The target was a DinB-like domain-containing protein from Bacteroidota.

Target sequence: MKIPAKQLLNELKNFTNENLEFVESLLNISDEKLNFRNSEKSWSILECLEHLNLYGKFYIPEITNRLKNSDTKPIDIFSSGILGNYFAKSMLPKENLNKMKTFKSMNPIHSDLDKRVLTEFIAQQKQMIQLLNDAENVNLNKVKTSISISKFIKLKLGDTFRFVIYHNLRHIEQAKRNL

Starting minibinder sequence: MTKKEQIDKIERKLRKMIESGNFTIKTVLKLLKELNKVEDDADDDDDDHDDENTEKFIKIAKELVKLLEDMF

Predicted structure:
């Protein structure tokens, strides 16, 4: 997959802003409703967002450090890697969200959760917008990040942004089903 | 080693893991890292006939991720 780098970053900022606005609207929803689960095996709104917060706790510092240490220059065209494109596309919302498996370290079920999950997610989205702005000044093809399950596996920064933000969209869509 | 030969070697290692049932999270992640390096080394632009290699690459990646999900 090839795409103009500015177009990709703008699309990802738009998704991030949409998710931010949705979660800001949840600040007035009761804790009872935010913790409601349709079944014992489904996630509540807060569980969906806590799952996303756990990913952001890895990727936001990882992306921040790679941007800070980059001496690359921006390029016109982002070219997705094969593995990175596979991971990113795998995260897009699908019809059967309830059948998705999650690594145990990222499974939010059995956590004691409250509205601090919302404020953490909102803070993370504001940080992500800033990272997307900063990424306009680097080469999305050459700057690479580790992934949460292995520090030795590297993805292009453009694919890492796609993975993280598409993953946010997936679980925001899952959370919306509880409203 | 060509890109195709590297992918075929990784596939043979994956098949042995599955058939023996003798694998760990570490050995699965090591094989995924090997797969990741195949495209990193290729670093390139001549890929007119890479569709079969790309499909096999993705199939191997999908099987490795499935193994990881089953162990977690």
């Amino acid at each position: 997959m090839k795409i103009p780098a500015k177009q990709l970053l703008n699309e990802l900022k738009n998704f991030t802003n949409e998710n931010l606005e949705f979660v800001e609207s949840l600040l007035n929803i009761s804790d009872e409703k935010l913790n409601f689960r349709n079944s014992e095996k489904s996630w509540s709104i807060l569980e969906c967002l806590e799952h996303l917060n756990l990913y952001g706790k890895f990727y936001i510092p990882e992306i921040t450090n790679r941007l800070k240490n980059s001496d690359t220059k921006p390029i016109d065209i982002f070219s997705s890697g094969i593995l990175g494109n596979y991971f990113a596309k795998s995260m897009l919302p699908k019809e059967n969200l309830n059948k998705m498996k999650t690594f145990k370290s990222m499974n939010p079920i059995h956590s004691d959760l409250d509205k601090r999950v919302l404020t953490e997610f909102i803070a993370q989205q504001k940080q992500m917008i800033q990272l997307l702005n900063d990424a306009e000044n680097v080469n999305l093809n050459k700057v690479k990040t580790s992934i949460s399950i292995s520090k030795f596996i590297k993805l292009k920064l453009g694919d890492t942004f796609r993975f993280v933000i598409y993953h946010n969209l997936r679980h925001i869509e899952q959370a919306k089903r509880n409203l | 080693m060509t890109k195709k030969e590297q992918i075929d070697k990784i596939e043979r290692k994956l098949r042995k893991m599955i058939e023996s049932g003798n694998f760990t999270i570490k050995t699965v992640l090591k094989l995924l890292k090997e797969l990741n390096k195949v495209e990193d080394d290729a670093d390139d632009d001549d890929d007119d006939h890479d569709d079969e290699n790309t499909e096999k690459f993705i199939k191997i990646a999908k099987e490795l991720v499935k193994l990881l999900e089953d162990m977690f």

All structures and binding outcomes here are predictions from a modelled interface, not measurements.

The first mutant changed the binder's Asn36 to Phe, Ile58 to Leu and Leu68 to Val, and it underperformed the starting design in silico. Asn36, in helix 2, had rested against the target's Leu83 and Ile153 while hydrogen bonding to the backbone of its Lys154. Phenylalanine added contact with target Leu155, but its ring could not make that bond, and the binder shifted. In helix 3, Leu58 still met target Ile82, while Val68 gave up an already faint contact.

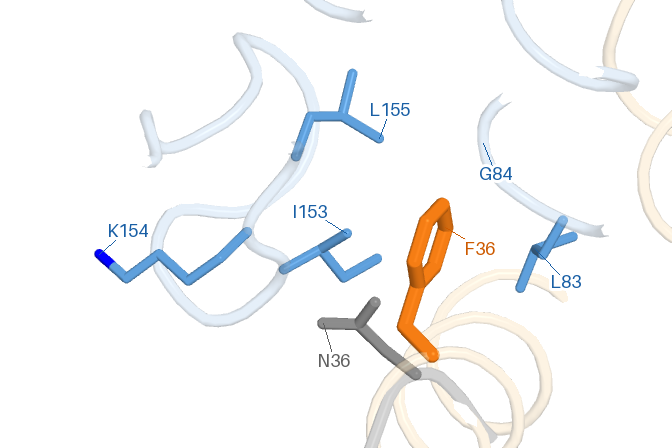
Binder Asn36 to Phe, with the old side chain in gray, the new one in orange, and target residues including Leu83, Ile153 and Lys154 in blue. Here and below, any dashes link polar atoms that lie close in one sampled model; a bond that most other predictions lack is treated as absent in the text.

Changing Ala61 to Leu, Lys62 to Trp and Leu68 to Met, all in helix 3 of the starting design, was predicted to be harmful. Leu61 reached the target's Leu83 as well as its Tyr86, but Trp62 only grazed the tyrosine that lysine had leaned on, and Met68 stayed peripheral. Binder Phe57 lost target Leu83, and binder Val65 lost target Phe87, suggesting that the extra bulk disturbed the helix's fit.

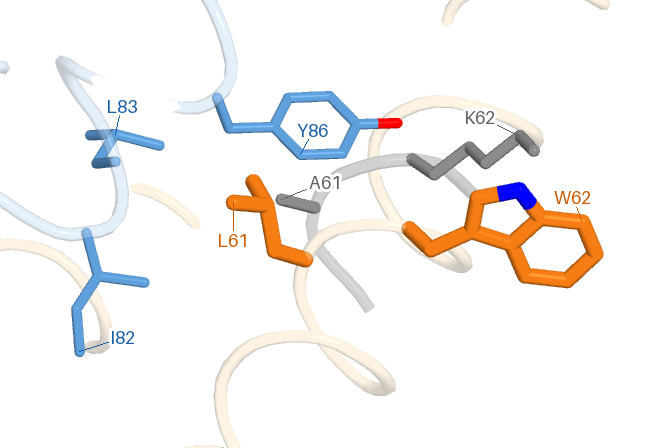
Binder Ala61 to Leu and Lys62 to Trp, beside target Ile82, Leu83 and Tyr86.

With Lys33 to Arg, Met71 to Leu and Phe72 to Leu in the binder, the modelled interface improved. Arg33 lay against target Phe152 as lysine had, and position 71 still had no lasting contact. Leu72, at the binder's tip, kept target Phe103 and added a backbone-to-backbone hydrogen bond with target Lys104. A smaller side chain may have let the main chain settle closer, though no mutation was tested alone. This mutant became the working design.

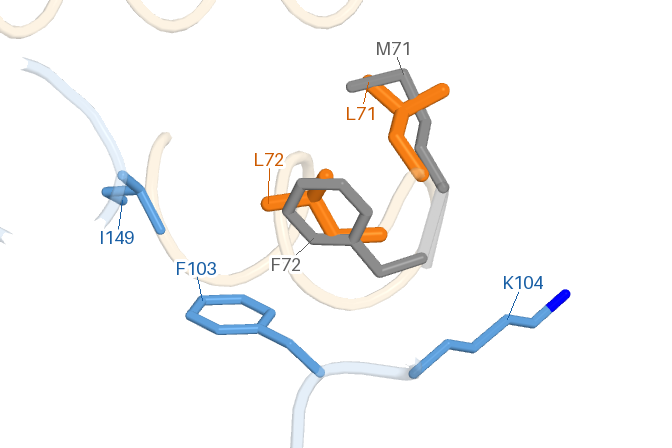
Binder Phe72 to Leu and Met71 to Leu, with target Phe103, Lys104 and Ile149.

On that working design, Glu39 to Thr, Ala61 to Val and Leu68 to Gln were expected to reduce affinity sharply. Glu39, in helix 2, had hydrogen bonded to the backbone of the target's Ile82 and Leu83. These sit at the start of a helix, where exposed amide groups generally welcome a carboxylate. The shorter threonine touched Ile82 without making those bonds, and new contacts from Val61 to target Leu83 and from Gln68 to target Phe103 did not compensate.

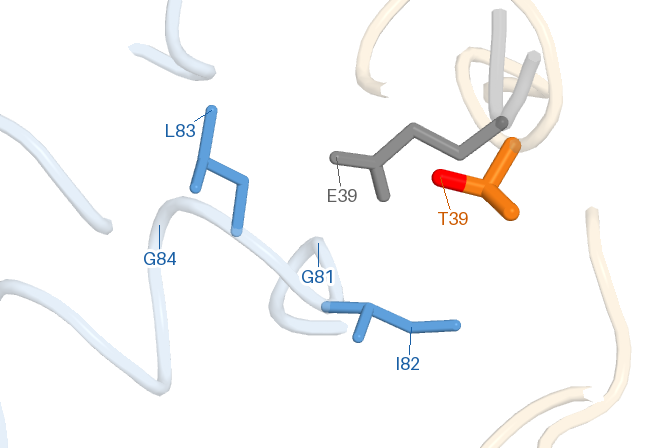
Binder Glu39 to Thr, next to target Gly81, Ile82 and Leu83.

The next mutant combined the binder mutations Leu29 to Phe, Glu39 to Lys and Ala61 to Val, and was predicted to be very harmful. It could not be placed reliably on the target, so its contacts were unknown. Putting a positive charge where glutamate had accepted hydrogen bonds was one plausible cause.

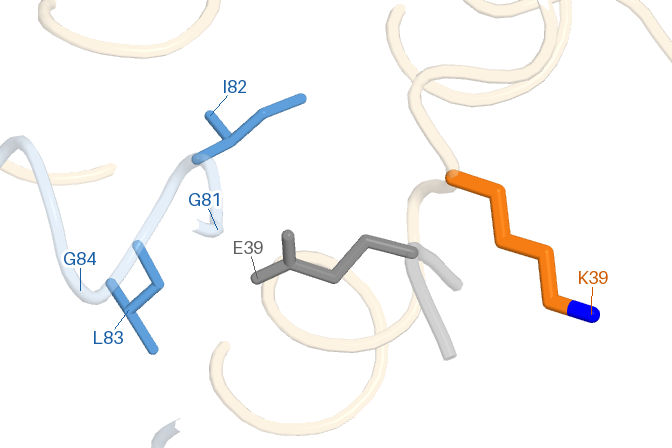
Binder Glu39 to Lys, with the target stretch from Gly81 to Gly84.

When the binder's Asn36 went to Val, Ile58 to Thr and Leu72 to Glu, the modelled interface deteriorated badly. Valine kept target Leu83 but lost Ile153 and the bond to the Lys154 backbone. Thr58 merely brushed target Ile82 and Tyr86, and binder Glu39 lost its bond to target Leu83. Glu72 still engaged target Phe103 and Lys104, so the damage probably lay nearer the middle of the interface.

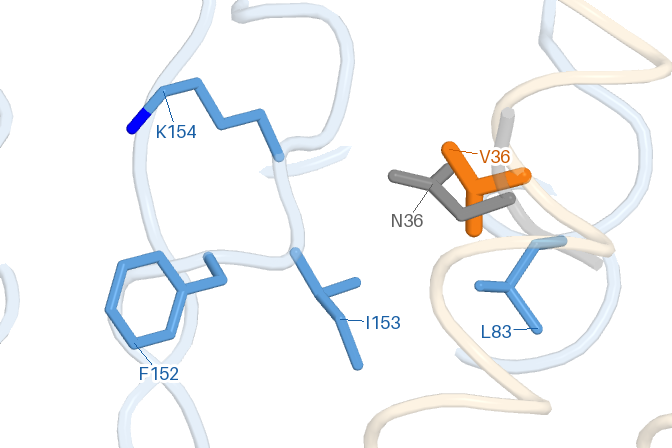
Binder Asn36 to Val, among target Leu83, Ile153 and Lys154.

Mutating the working design's Leu32 to Val, Glu39 to Ala and Lys62 to Arg was expected to hurt greatly. No trustworthy bound arrangement emerged. Leu32 had bridged the target's Leu83 and Ile153, so shortening it while deleting the Glu39 carboxylate may have removed hydrophobic and polar support together.

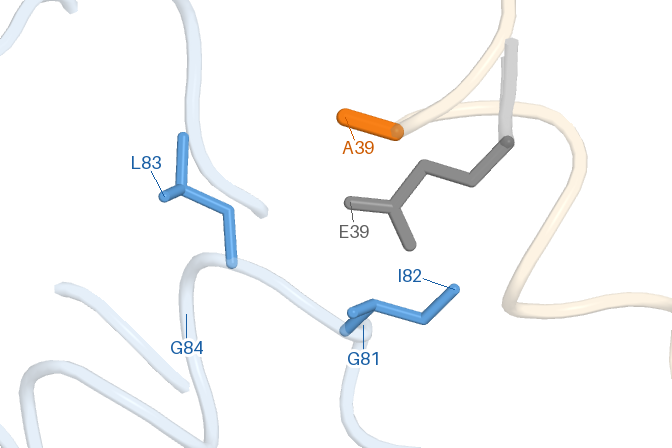
Binder Glu39 to Ala, near target Gly81, Ile82 and Leu83.

A binder carrying Leu29 to Phe, Asn36 to Asp and Phe57 to His underperformed by a wide margin in silico. Its position on the target was uncertain, leaving only the old contacts as clues. Aspartate lacks the hydrogen bond donor that asparagine could offer the backbone of target Lys154, and histidine is a more polar partner than phenylalanine for target Ile82 and Leu83. Either might have mattered, as might a large ring beside target Ile149.

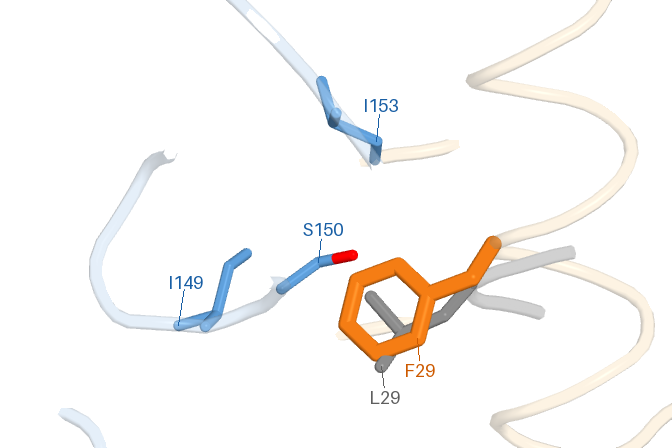
Binder Leu29 to Phe, with target Ile149, Ser150 and Ile153.

In the binder's helix 3, Ile58 to Val, Ala61 to Leu and Leu68 to Trp were expected to reduce affinity. Tryptophan turned glancing contacts with target Phe103 and Ile149 into firm ones, but Val58 nearly lost hold of target Ile82. Leu61 again reached target Leu83 while binder Phe57 lost it. That repeated trade suggested that leucine at position 61 competed with its neighbor for the same surface.

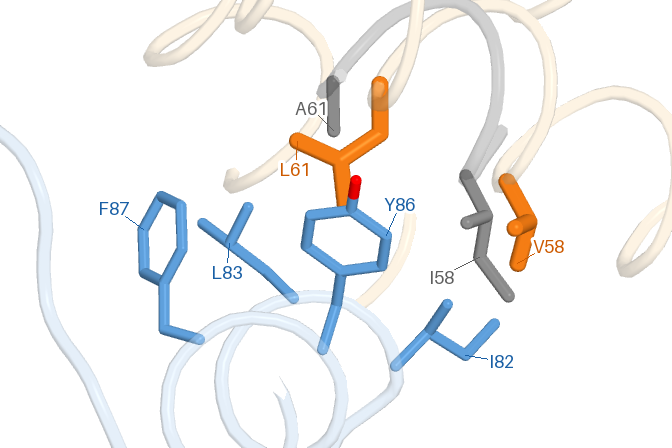
Binder Ala61 to Leu and Ile58 to Val, alongside target Ile82, Leu83 and Tyr86.

Leu29 to Val, Glu39 to Phe and Glu69 to Met were together predicted to be severely harmful to the binder. The modelling gave no dependable complex. Glu69 had been only loosely involved in the working design, so likelier causes were the removal of Glu39's hydrogen bonding group or a shorter reach toward target Ile149.

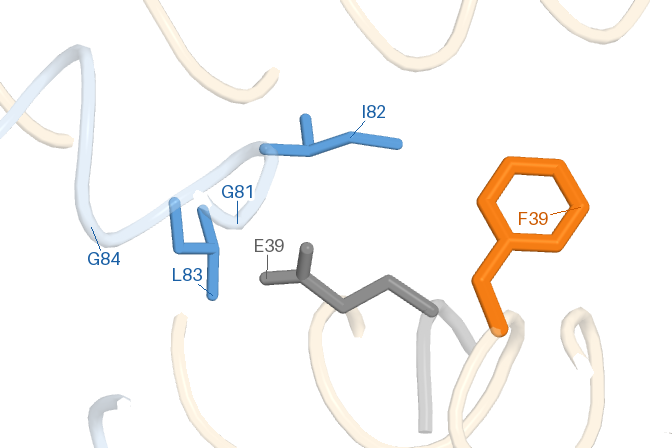
Binder Glu39 to Phe, beside target residues Gly81 through Gly84.

Another mutant took the binder's Lys3 to Arg, Leu29 to Ile and Arg33 to Phe, and the modelled interface deteriorated. Position 3, in helix 1, stayed out of the interface. Phe33 kept target Phe152 and added Ile153, whereas Ile29 only skimmed target Ile149. Isoleucine branches closer to the backbone than leucine does, so shape may have mattered here as well as oiliness.

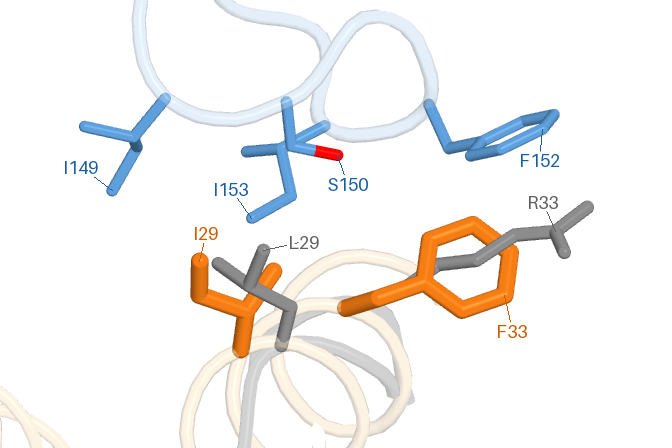
Binder Leu29 to Ile and Arg33 to Phe, with target Ile149, Phe152 and Ile153.

Switching the binder's Leu29 to Glu, Arg33 to Glu and Glu69 to Asn was expected to reduce affinity substantially. Glu29 left target Ile149 for Ser150, while Glu33 remained on target Phe152. Asn69 sat more firmly against target Lys101 and Phe103, but binder Ala61 lost target Tyr86. Carboxylates are costly to strip of water, which may have made them poor partners for the hydrophobic surface around the target's Ile149 and Phe152.

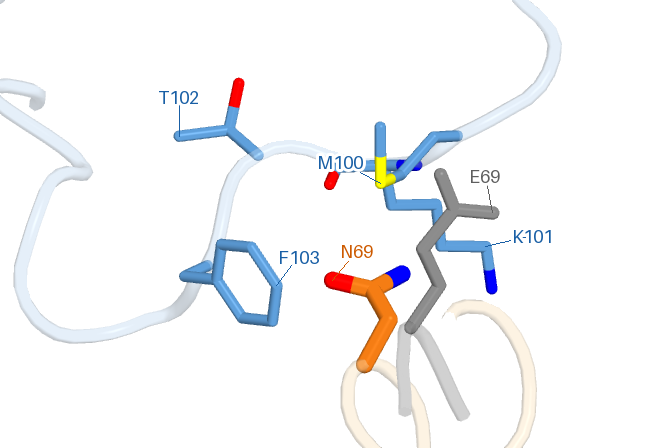
Binder Glu69 to Asn, near target Met100, Lys101 and Phe103.

The mutant with binder Arg33 to Val, Phe57 to Tyr and Glu69 to Asp fell far behind the working design in silico. Val33 added target Ile153, Tyr57 kept target Ile82 and Leu83, and Asp69 remained marginal. Binder Leu32 lost target Leu83, perhaps because the tyrosine hydroxyl disturbed the packing nearby. These modest changes did not fully explain so large a drop.

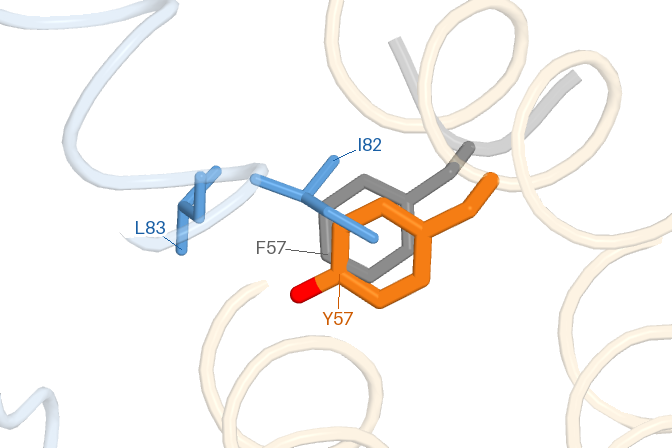
Binder Phe57 to Tyr, with target Ile82 and Leu83.

Combining Arg33 to Met, Phe57 to Tyr and Leu72 to Ile in the binder was expected to hurt. Met33 held on to target Phe152, and Ile72 kept target Phe103 but lost the backbone bond to Lys104. Binder Leu32 once more parted from target Leu83. Seeing that loss in both Tyr57 mutants strengthened the suspicion about the hydroxyl without proving it.

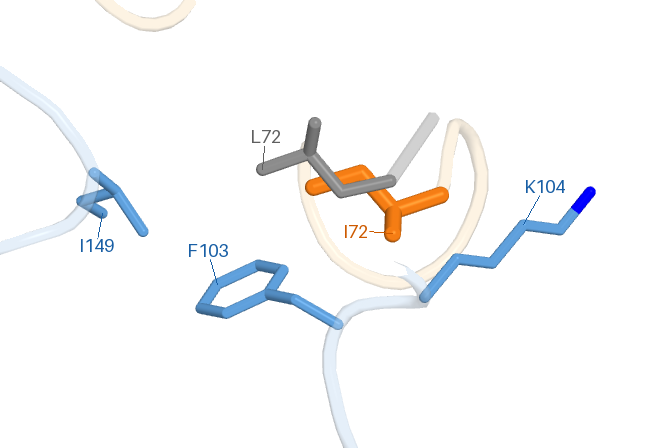
Binder Leu72 to Ile, alongside target Phe103, Lys104 and Ile149.

After the binder mutations Leu32 to Ile, Glu39 to Met and Val65 to Ile, the modelled interface deteriorated drastically. No convincing binding position was found. Methionine has roughly glutamate's reach but is a poor hydrogen bond acceptor, which hinted that length alone was not enough. Altered packing against target Leu83 or Phe87 could also have contributed.

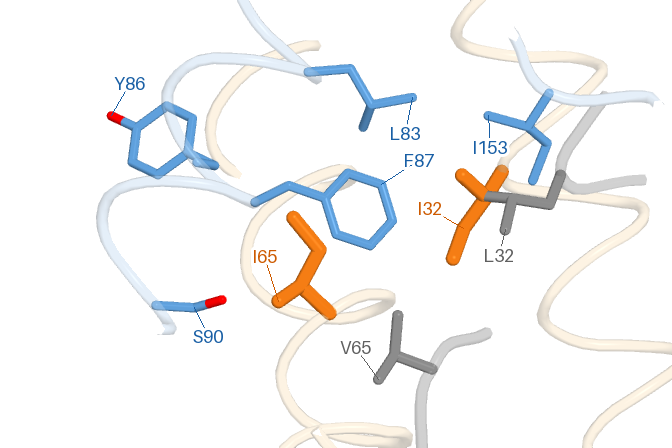
Binder Leu32 to Ile and Val65 to Ile, among target Leu83, Phe87 and Ile153.

Changing the binder's Glu39 to Lys, Thr54 to Asp and Phe57 to Glu was predicted to be highly harmful. Lys39 made no sustained contact with the target. Asp54 and Glu57 both lay against target Ile82, while binder positions 32 and 57 lost target Leu83. The mutant thus gave up backbone hydrogen bonds and set charges against a greasy side chain, both probably costly.

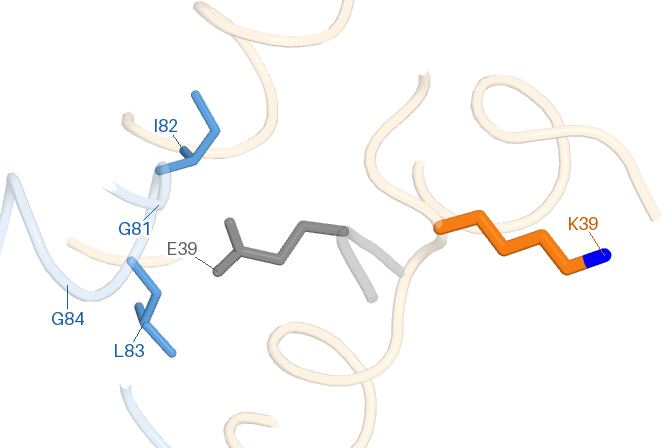
Binder Glu39 to Lys, shown with target Gly81, Ile82 and Leu83.

Mutating the working design's Asp40 to Asn, His49 to Ile and Ile58 to Leu was expected to enhance affinity. Asp40, in helix 2, had formed a salt bridge with target Lys144. Asparagine stayed against that lysine and instead hydrogen bonded to the backbone of target Lys154. In the binder's loop, Ile49 reached target Ile82, where histidine had found no stable partner. Leu58 spanned target Ile82 and Tyr86, although binder Ala61 lost the tyrosine. Leu58 had also appeared in the first mutant, which underperformed, and the gain could not be assigned to any one mutation. All three were kept.

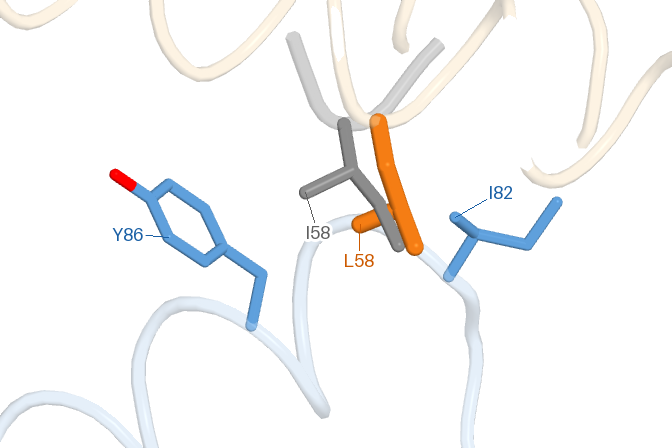
Binder Ile58 to Leu, beside target Ile82 and Tyr86.

That mutant was the best design overall, outperforming the start in silico with a confidently modelled interface. It carried Lys33 to Arg, Asp40 to Asn, His49 to Ile, Ile58 to Leu, Met71 to Leu and Phe72 to Leu.

Final sequence: MTKKEQIDKIERKLRKMIESGNFTIKTVLKLLRELNKVENDADDDDDDIDDENTEKFLKIAKELVKLLEDLL

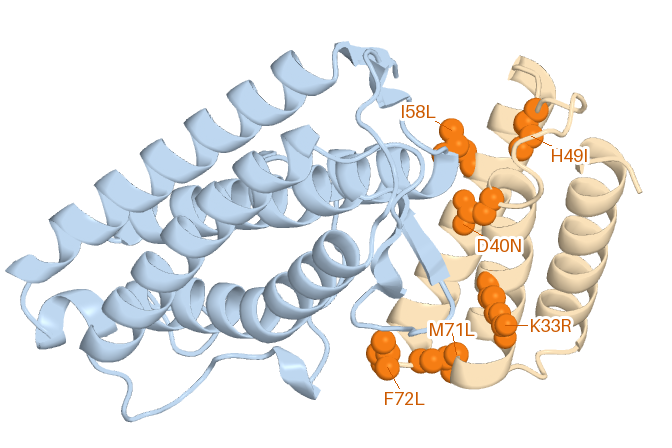
The whole final complex, with the target in pale blue, the binder in pale orange and the side chains that differ from the start as orange spheres.

Against this target, the predictions favored a close hydrophobic fit around its Ile82, Leu83 and Ile153. The binder supplied that with Leu32, Ile49, Phe57 and Leu58, joined by Thr54. Around this core, the long side chains of binder Arg33 and Lys62 lay against target Phe152 and Tyr86, respectively, and binder Leu72 covered target Phe103.

The predictions also favored polar side chains that bond to the target's backbone: glutamate at binder position 39 for target Ile82 and Leu83, and asparagines at binder positions 36 and 40 for target Lys154. Mutations always came in groups, so each preference is an inference, but Glu39 had the strongest case, since every mutant that replaced it fared far worse.

The modelling argued against removing those hydrogen bonding groups, putting acidic residues against the target's hydrophobic patches, making binder Phe57 more polar, or enlarging binder Ala61. Mutants that replaced the binder's leucines at 29, 32 or 68 also all underperformed, although only Leu32 was among the final design's main contacts. Extra hydrophobic contact was favored only when the backbone hydrogen bonds and the packing around target Ile82 and Leu83 stayed intact.